# Recognition of a mixed acidic and nonpolar surface on an STY0301 family protein

## The chemical problem

The target was an STY0301 family protein from Rhodocyclales; the sequence used may represent one domain of it. The site set two demands side by side. Part of it was acidic and called for positive charge, while the neighbouring loop offered small and nonpolar side chains together with exposed backbone. A binder therefore had to satisfy charge and polar backbone groups without losing close nonpolar contact. Structures and outcomes alike were computed, not measured in an assay.

Target sequence: MMMHQGMILLLATMALPGAGAVAGELRIDCPESIAAVESLDGAGEAWRVETDLGKRGKLLDSISVFSGPPVEMASLVPDRSSERKQRRISAWEFSTQSSEAYWVACTYTNSTLLLTRQLPSGVRRCELSERLRPNGVKLGIEDMKCEFD

Starting binder, a minibinder of 82 residues: MIKEIIEKIRKYKESIKFINRLQPGQRGQVVLYLPEEGIYVEAILKKEEDGKVVLVSAKKGKDPKEPYKPIPVTEEDKEDIR

The two are predicted to dock like this:
């Protein structure tokens, strides 16, 4: 009696393995800000290092796509880019025949830090949406989505 | 200045790995520092259909907070970097 009711919690309709995942879409949610711990590389001996706490916060600047590990410091230029009504849409398109791993990186204003992650295999397209000021200067990132087979 | 940029790209081993991974028609960006000039360079490379990789545009700047300024790239500058 009770064991079948526990098996009915296999109303695994809530654990539907295909739900959402079959859509083949990944949202890239970069943190809007990060707090950096900085050190001076090759510090001189005559100086003391202190942190200006008002400058620890680093705001999200852009999202880049890389072919291969981001440590190589080379990113892919969007295949398409357009601007309309204070929005810039950039797209990267990938051959499904490529065996390369693609990565995304969140970059931050006034920081050398990147937050990176590898995209799942089979990525076909990534699209970045940015909001612009009327003069065309970037206000911020609106959305970043990648599509998969 | 363009020849110096190309030679710098050729010396950087990870740039060569990146160049080899580009698909025909893809463009990639490489950021370089030129210490003698004290400037940064953003270089756009493109892999052509025949597999050659060429510099298609470049910009320079001393301060990452400022807009970078274009460096002219001529047809004579478009040699295979590989």
């Amino acid at each position: 009696m009770m064991m079948h009711q526990g098996m009915i919690l296999l109303l695994a309709t809530m654990a539907l393995p295909g739900a959402g995942a079959v859509a083949g879409e990944l949202r890239i949610d970069c943190p809007e800000s990060i707090a950096a711990v900085e050190s001076l590389d090759g510090a001189g001996e005559a100086w003391r290092v202190e942190t200006d706490l008002g400058k620890r916060g680093k705001l999200l600047d852009s999202i880049s796509v890389f072919s291969g590990p981001p440590v190589e410091m080379a990113s892919l230029v969007p295949d398409r880019s357009s601007e309309r009504k204070q929005r810039r849409i950039s797209a990267w398109e990938f051959s499904t025949q490529s065996s390369e791993a693609y990565w995304v990186a969140c970059t931050y204003t006034n920081s050398t830090l990147l937050l990176t992650r590898q995209l799942p295999s089979g990525v076909r397209r990534c699209e970045l949406s940015e909001r612009l000021r009327p003069n065309g200067v970037k206000l911020g990132i609106e959305d970043m989505k990648c599509e998969f087979d | 200045m363009i020849k110096e940029i190309i030679e710098k790209i050729r010396k950087y081993k990870e740039s060569i790995k990146f160049i080899n991974r580009l698909q025909p028609g893809q463009r990639g960006q490489v950021v370089l520092y030129l210490p003698e000039e004290g400037i940064y360079v953003e270089a756009i490379l493109k892999k052509e259909e025949d597999g050659k990789v060429v510099l298609v545009s470049a910009k320079k700047g001393k301060d990452p907070k400022e807009p970078y300024k274009p460096i002219p790239v001529t047809e004579e500058d478009k040699e295979d970097i590989r």

On the target, E72 and E100 supplied negative charge, and M73, A74, L76, V77 and P78 supplied most of the nonpolar surface. The starting binder met them with two elements. From its helix 2, E14 lay against E72, F18 against A74 and L76, and R21 formed salt bridges with E72 and E100. From its strand 1, R27 and Q29 paired through their backbones with V77 and S75 of the target. Each mutant below was built from the incumbent, the best design up to that point.

## Helix 2 over E72 and A74

The first mutant carried F18L. In the starting design, the incumbent at this stage, F18 of the binder contacted A74 and L76 of the target. Engagement of the target by the F18L variant was predicted to intensify, and by a large margin, so it became the incumbent. L18 kept A74 but gave up L76, which binder Q26 now touched; E14 moved to M73, and K17 reached E72. The smaller leucine probably suited the small A74 better than the bulky aromatic ring and let its neighbours settle closer.

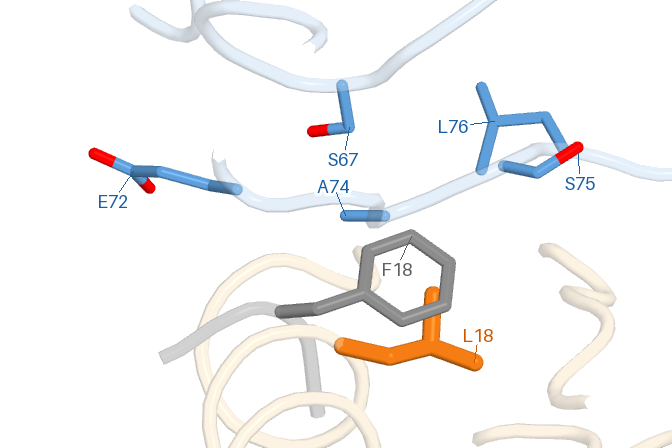
F18L in close-up, with the old side chain in gray, the new one in orange and target residues S67, E72, A74, S75 and L76 in blue. In every panel, a dashed line is a polar contact in that particular model; the text counts only contacts that most of the models share.

The next mutant joined two replacements on the same helix, K17R/R21Q. K17 had rested against E72, while R21 had contacted S67 and G68 and formed salt bridges with E72 and E100. The K17R/R21Q variant was predicted to bind the target far worse, and the incumbent stayed. Neither new side chain was placed reliably against the target. Glutamine carries no charge, so loss of the salt bridges was a likely contributor, though this pair could not separate the two replacements.

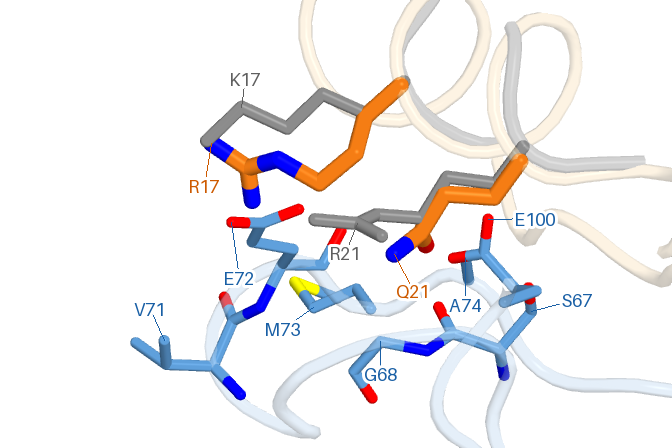
K17R/R21Q laid onto the pose of the earlier design, near target residues S67, E72, A74 and E100.

E14D/R21S followed. E14 had contacted M73, and R21 had the same contacts and salt bridges as before. With E14D/R21S, this binder was predicted to grip the target far worse, and it was set aside. D14 still reached M73, but S21 made only slight contact with S67, A74 and E100. Serine is short and uncharged and could not replace the salt bridges, which probably mattered, although the share owed to E14D remained unknown.

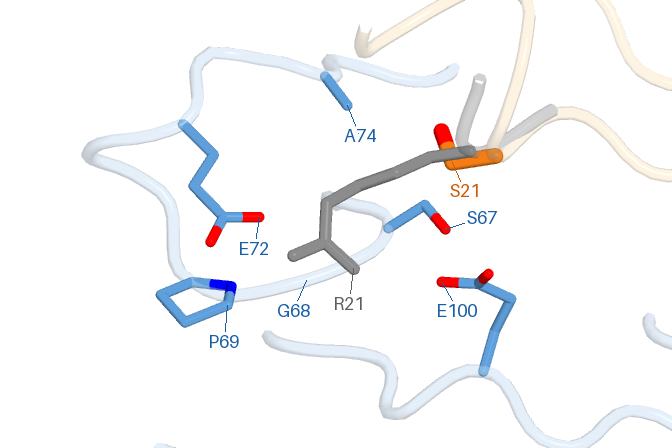
The R21S replacement from the E14D/R21S mutant, near target residues S67, G68, E72 and E100.

## Strand 1 beside S75 and V77

Attention then passed to strand 1, with Q29E. Q29 paired with S75 of the target, backbone to backbone. Q29E in the binder was expected to leave affinity for the target about the same, and the incumbent was retained. E29 kept the same pairing. Because the backbone made that contact, the added negative charge on the side chain probably had little to act on.

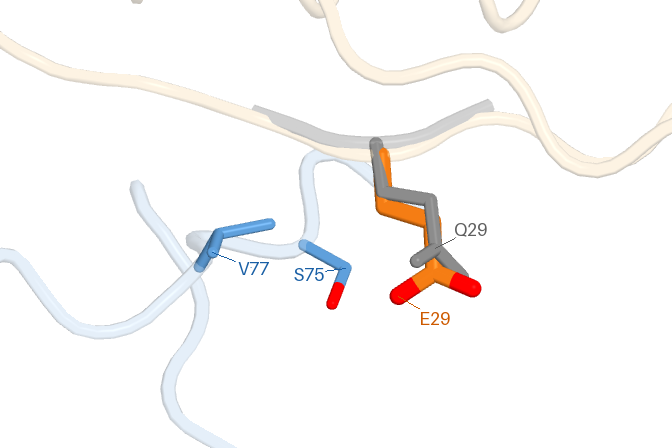
Q29E in close-up, with target residues S75 and V77.

One position earlier, G28Q replaced a glycine that lay in slight contact with S75, L76 and V77. Engagement of the target by the G28Q variant was predicted to wane severely, and the incumbent stood. Q28 found no dependable position at the interface. Glycine has no side chain, so the likeliest difficulty was the bulk that glutamine brought to a closely approached strand.

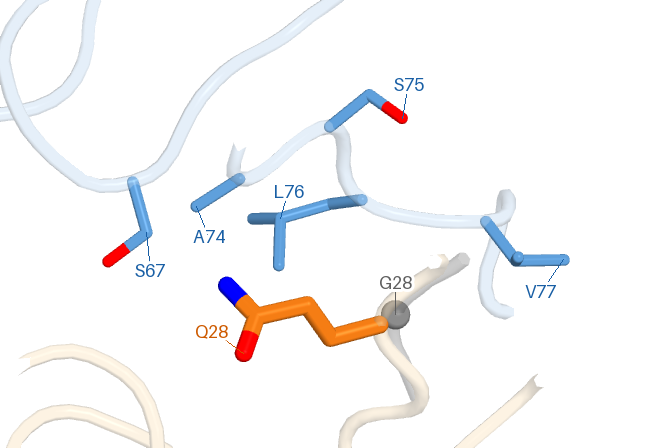
G28Q in close-up, with target residues A74, S75, L76 and V77.

## Helix 2 and strand 1 in alternation

E14L/L18K returned to the helix. E14 had contacted M73, and L18 had lain against A74. The E14L/L18K variant was predicted to bind the target far worse, so it was not carried forward. Neither L14 nor K18 was placed with any certainty. A charged lysine was a poor match for the nonpolar A74, which may explain part of the loss, but the effect of E14L was not isolated.

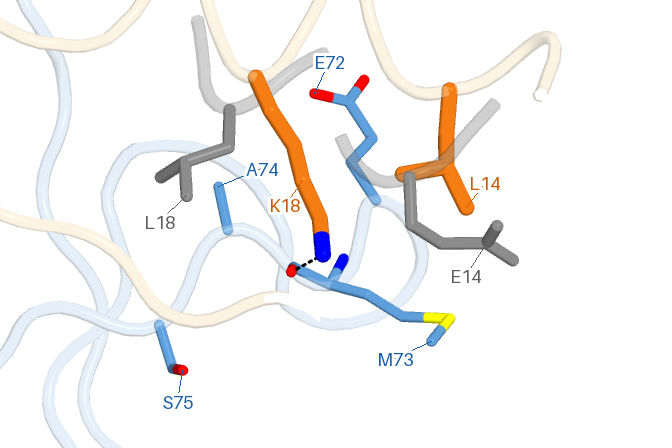
E14L/L18K in close-up, with target residues E72, M73, A74 and S75.

Q29N tested position 29 again, where Q29 still paired with S75 through its backbone. With Q29N, this binder was predicted to grip the target about the same, and the incumbent was unchanged. N29 preserved the pairing. As with glutamate, the side chain seemed to matter little so long as the backbone contact held.

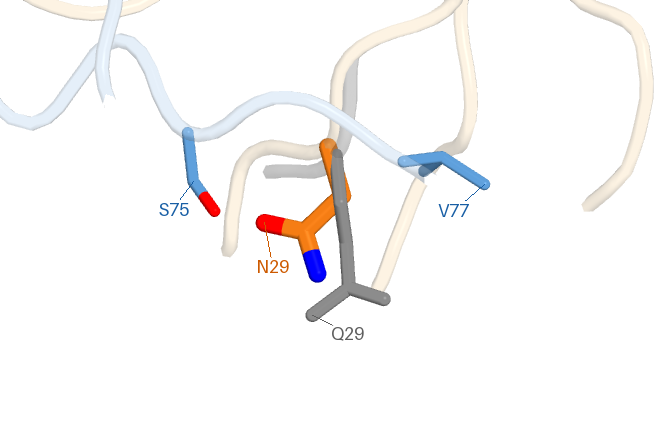
Q29N in close-up, with target residues S75 and V77.

R21Q was then made alone. R21 had contacted S67 and G68 and bridged E72 and E100. R21Q in the binder was expected to lower affinity for the target greatly, and the incumbent remained. Q21 was not held in any reliable arrangement. Here the replacement stood by itself, so the loss could be assigned to it; the missing positive charge opposite two glutamates was the probable reason.

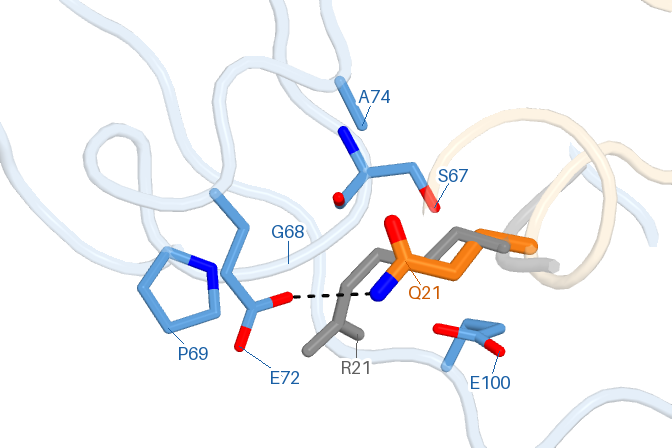
R21Q in close-up, with target residues S67, G68, E72 and E100.

L18I exchanged one nonpolar side chain for another of the same size at the A74 contact. Engagement of the target by the L18I variant was predicted to wane markedly, and the incumbent was kept. I18 still touched A74, while R21 exchanged its contact with G68 for a hydrogen bond from its side chain to the backbone of S67. These contacts did not account for so large a loss.

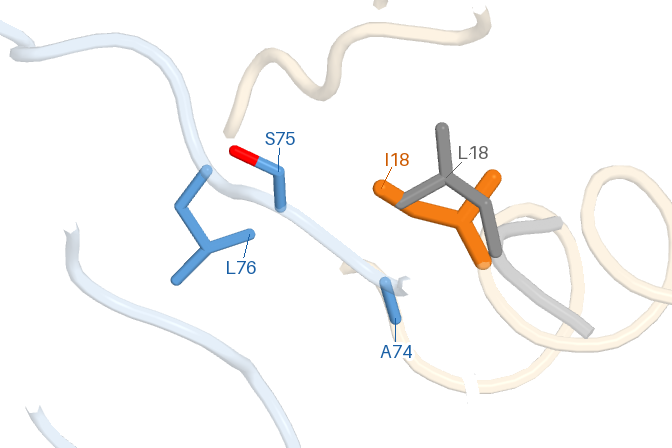
L18I in close-up, with target residues A74, S75 and L76.

G28D/Q29A altered two adjacent strand positions. G28 had its slight contacts with S75, L76 and V77, and Q29 its backbone pairing with S75. The G28D/Q29A variant was predicted to bind the target far worse, leaving the incumbent in place. Neither new residue was positioned convincingly, and the pairing with S75 was no longer seen. Bulk at position 28 was again a plausible cause, as with G28Q, but Q29A had not been tested separately.

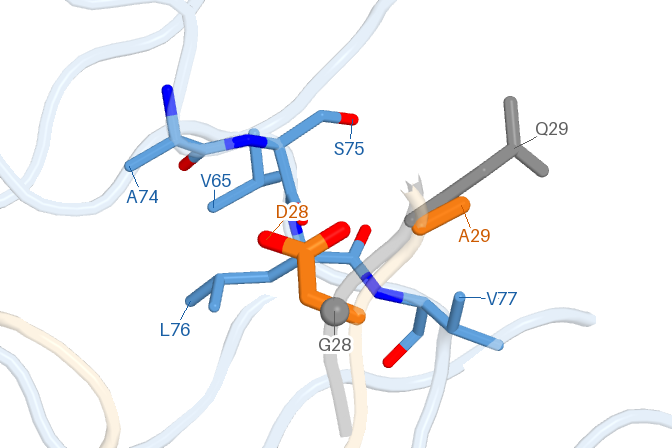
G28D/Q29A laid onto the pose of the earlier design, near target residues A74, S75, L76 and V77.

L18R/R27M changed both elements at once. L18 had contacted A74. R27 had paired with V77 through its backbone, lain against the same residue, and formed a side-chain hydrogen bond to the backbone of P78. With L18R/R27M, this binder was predicted to grip the target far worse, and the incumbent held its place. Neither R18 nor M27 took up a trustworthy position. Methionine could not supply the hydrogen bond to P78, and arginine put charge beside A74; either may have contributed, and the mutant did not distinguish them.

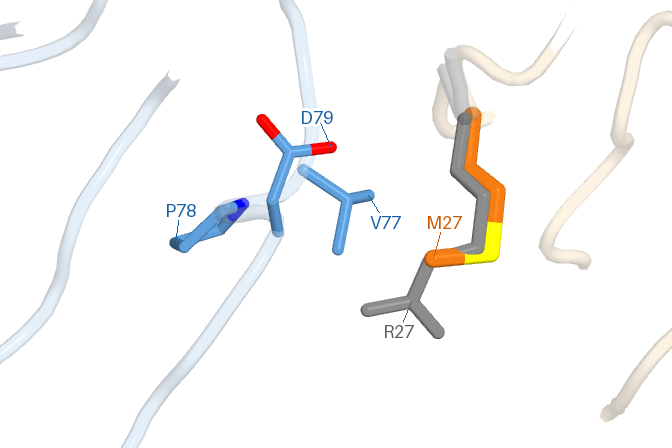
The R27M replacement from the L18R/R27M mutant, with target residues V77, P78 and D79.

## Position 14 and residues beyond the contact surface

E14P replaced the glutamate that touched M73. E14P in the binder was expected to raise affinity for the target, a plain gain, and the variant became the incumbent. P14 kept the contact with M73, and R21 gained its hydrogen bond to the backbone of S67 while leaving G68. The same shift in R21 had accompanied the poor result of L18I, so it could not by itself explain the gain. Removing a negative charge near the acidic E72 was a more plausible reason.

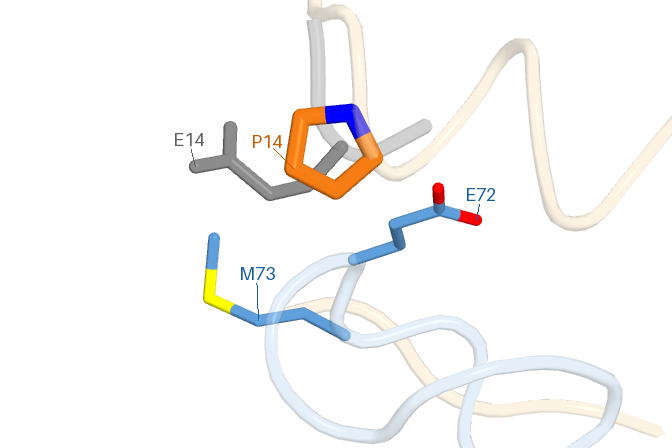
E14P in close-up, with target residues E72 and M73.

V56A/I81L lay away from the interface: V56 in strand 3 and I81 in a loop had no lasting contact with the target. Engagement of the target by the V56A/I81L variant was predicted to intensify, again a plain gain, and it became the incumbent. A56 and L81 did not touch the target either. Elsewhere, K17 loosened from E72, Q26 left L76, and I44 left V77. Since the listed contacts declined, they did not explain the improvement, nor could it be divided between the two replacements.

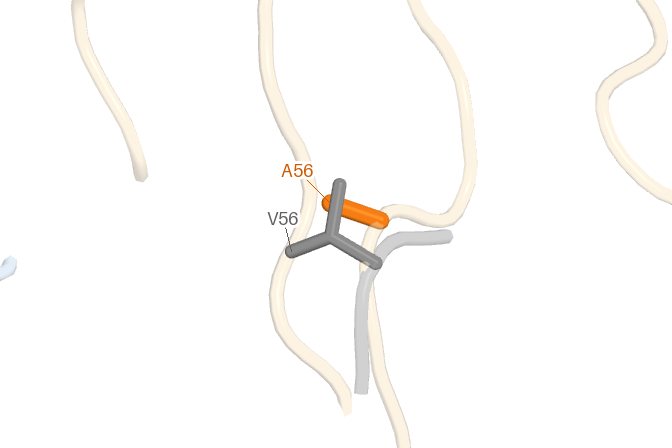
V56A, from the V56A/I81L mutant, at a position with no target residue close enough to be drawn.

## Helix 2 and the contact with Y102

K17R/L18M was built on this new incumbent, in which K17 made slight contact with E72 and A74, and L18 lay against A74. The K17R/L18M variant was predicted to bind the target far worse, so the incumbent was retained. Yet R17 contacted E72 and formed a side-chain hydrogen bond to its backbone, and M18 touched both A74 and S75. The added contacts ran against the outcome and left it unexplained.

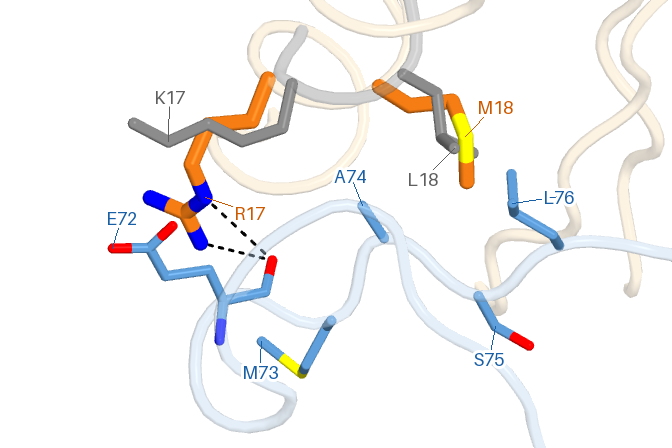
K17R/L18M in close-up, with target residues E72, M73, A74 and S75.

P14V/Q26L followed. P14 had contacted M73, and Q26 had formed a hydrogen bond with Y102 of the target. With P14V/Q26L, this binder was predicted to grip the target far worse, and it was not adopted. Neither V14 nor L26 was located with assurance. Leucine has no polar side-chain group with which to keep the bond to Y102, a likely part of the loss, though P14V was not tested alone.

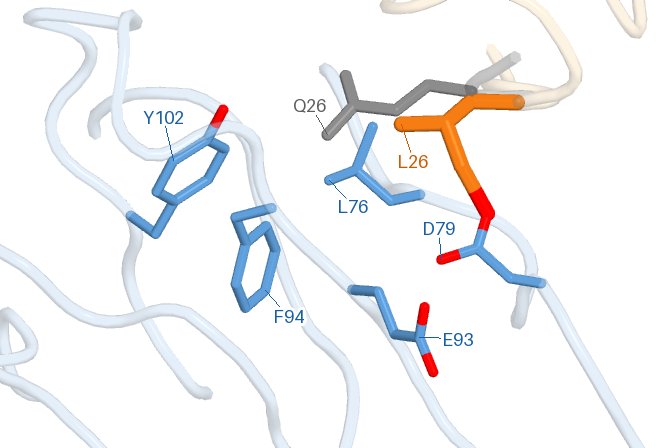
The Q26L replacement from the P14V/Q26L mutant, with target residues L76, D79, E93, F94 and Y102.

L18K/R21K placed lysine at two helix positions. L18 had contacted A74; R21 had bridged E72, lain against S67 and E100, and formed a side-chain hydrogen bond to the backbone of S67. L18K/R21K in the binder was expected to lower affinity for the target greatly, and the incumbent stayed. Neither lysine was settled at the interface. K21 retained a positive charge, so charge lost at that position could not be the cause; the charge introduced beside A74 was a likelier one, although the pair left this unresolved.

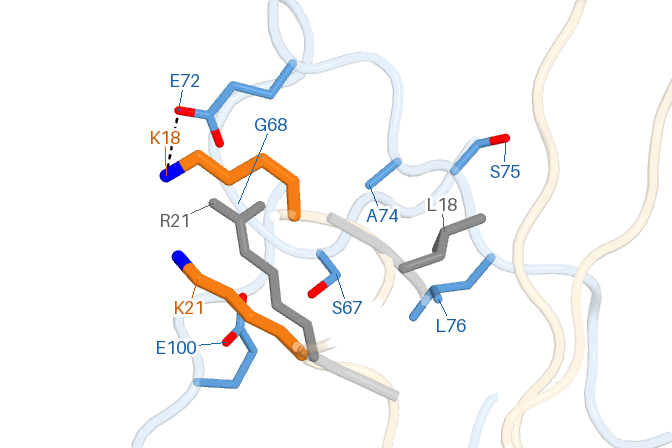
L18K/R21K in close-up, with target residues S67, E72, A74 and E100.

## The final interface and its requirements

The best design overall was the V56A/I81L mutant, which also carried F18L and E14P. It was predicted to bind far better than the starting design.

Final binder sequence: MIKEIIEKIRKYKPSIKLINRLQPGQRGQVVLYLPEEGIYVEAILKKEEDGKVVLASAKKGKDPKEPYKPIPVTEEDKEDLR

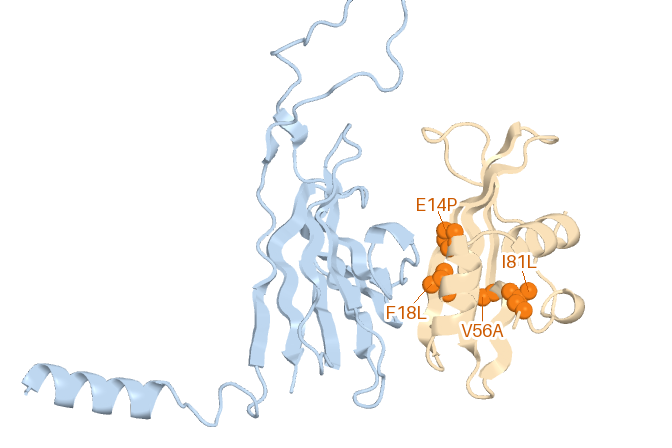
The whole final complex, with the target in pale blue, the binder in pale orange and the side chains that differ from the start as orange spheres.

The predictions favored a binder that kept arginine at position 21, facing E72 and E100. Glutamine alone was strongly disfavored there, and serine and lysine failed in combined mutants, so positive charge appeared necessary but perhaps not sufficient. Against A74, they favored leucine at position 18. Phenylalanine was weaker and isoleucine much weaker, while methionine, lysine and arginine appeared only in losing pairs. Nonpolar character alone was therefore not enough.

On strand 1, glycine was favored at position 28, where glutamine alone was costly and aspartate failed in company. Position 29 needed its backbone pairing with S75 more than a particular side chain, since glutamine, glutamate and asparagine performed alike; alanine remained uncertain. R27, with its contacts to V77 and P78, and Q26, with its hydrogen bond to Y102, were best retained, though each was challenged only alongside another replacement.

Proline was favored over glutamate beside M73 at position 14, whereas aspartate, leucine and valine were never tested there alone. Lysine was the safer choice at position 17, as arginine occurred only in two losing pairs. The joint gain from V56A/I81L showed that residues outside the interface could also matter. Above all, the predictions advised against uncharged replacements for R21, bulk at G28 and, more tentatively, charge beside A74.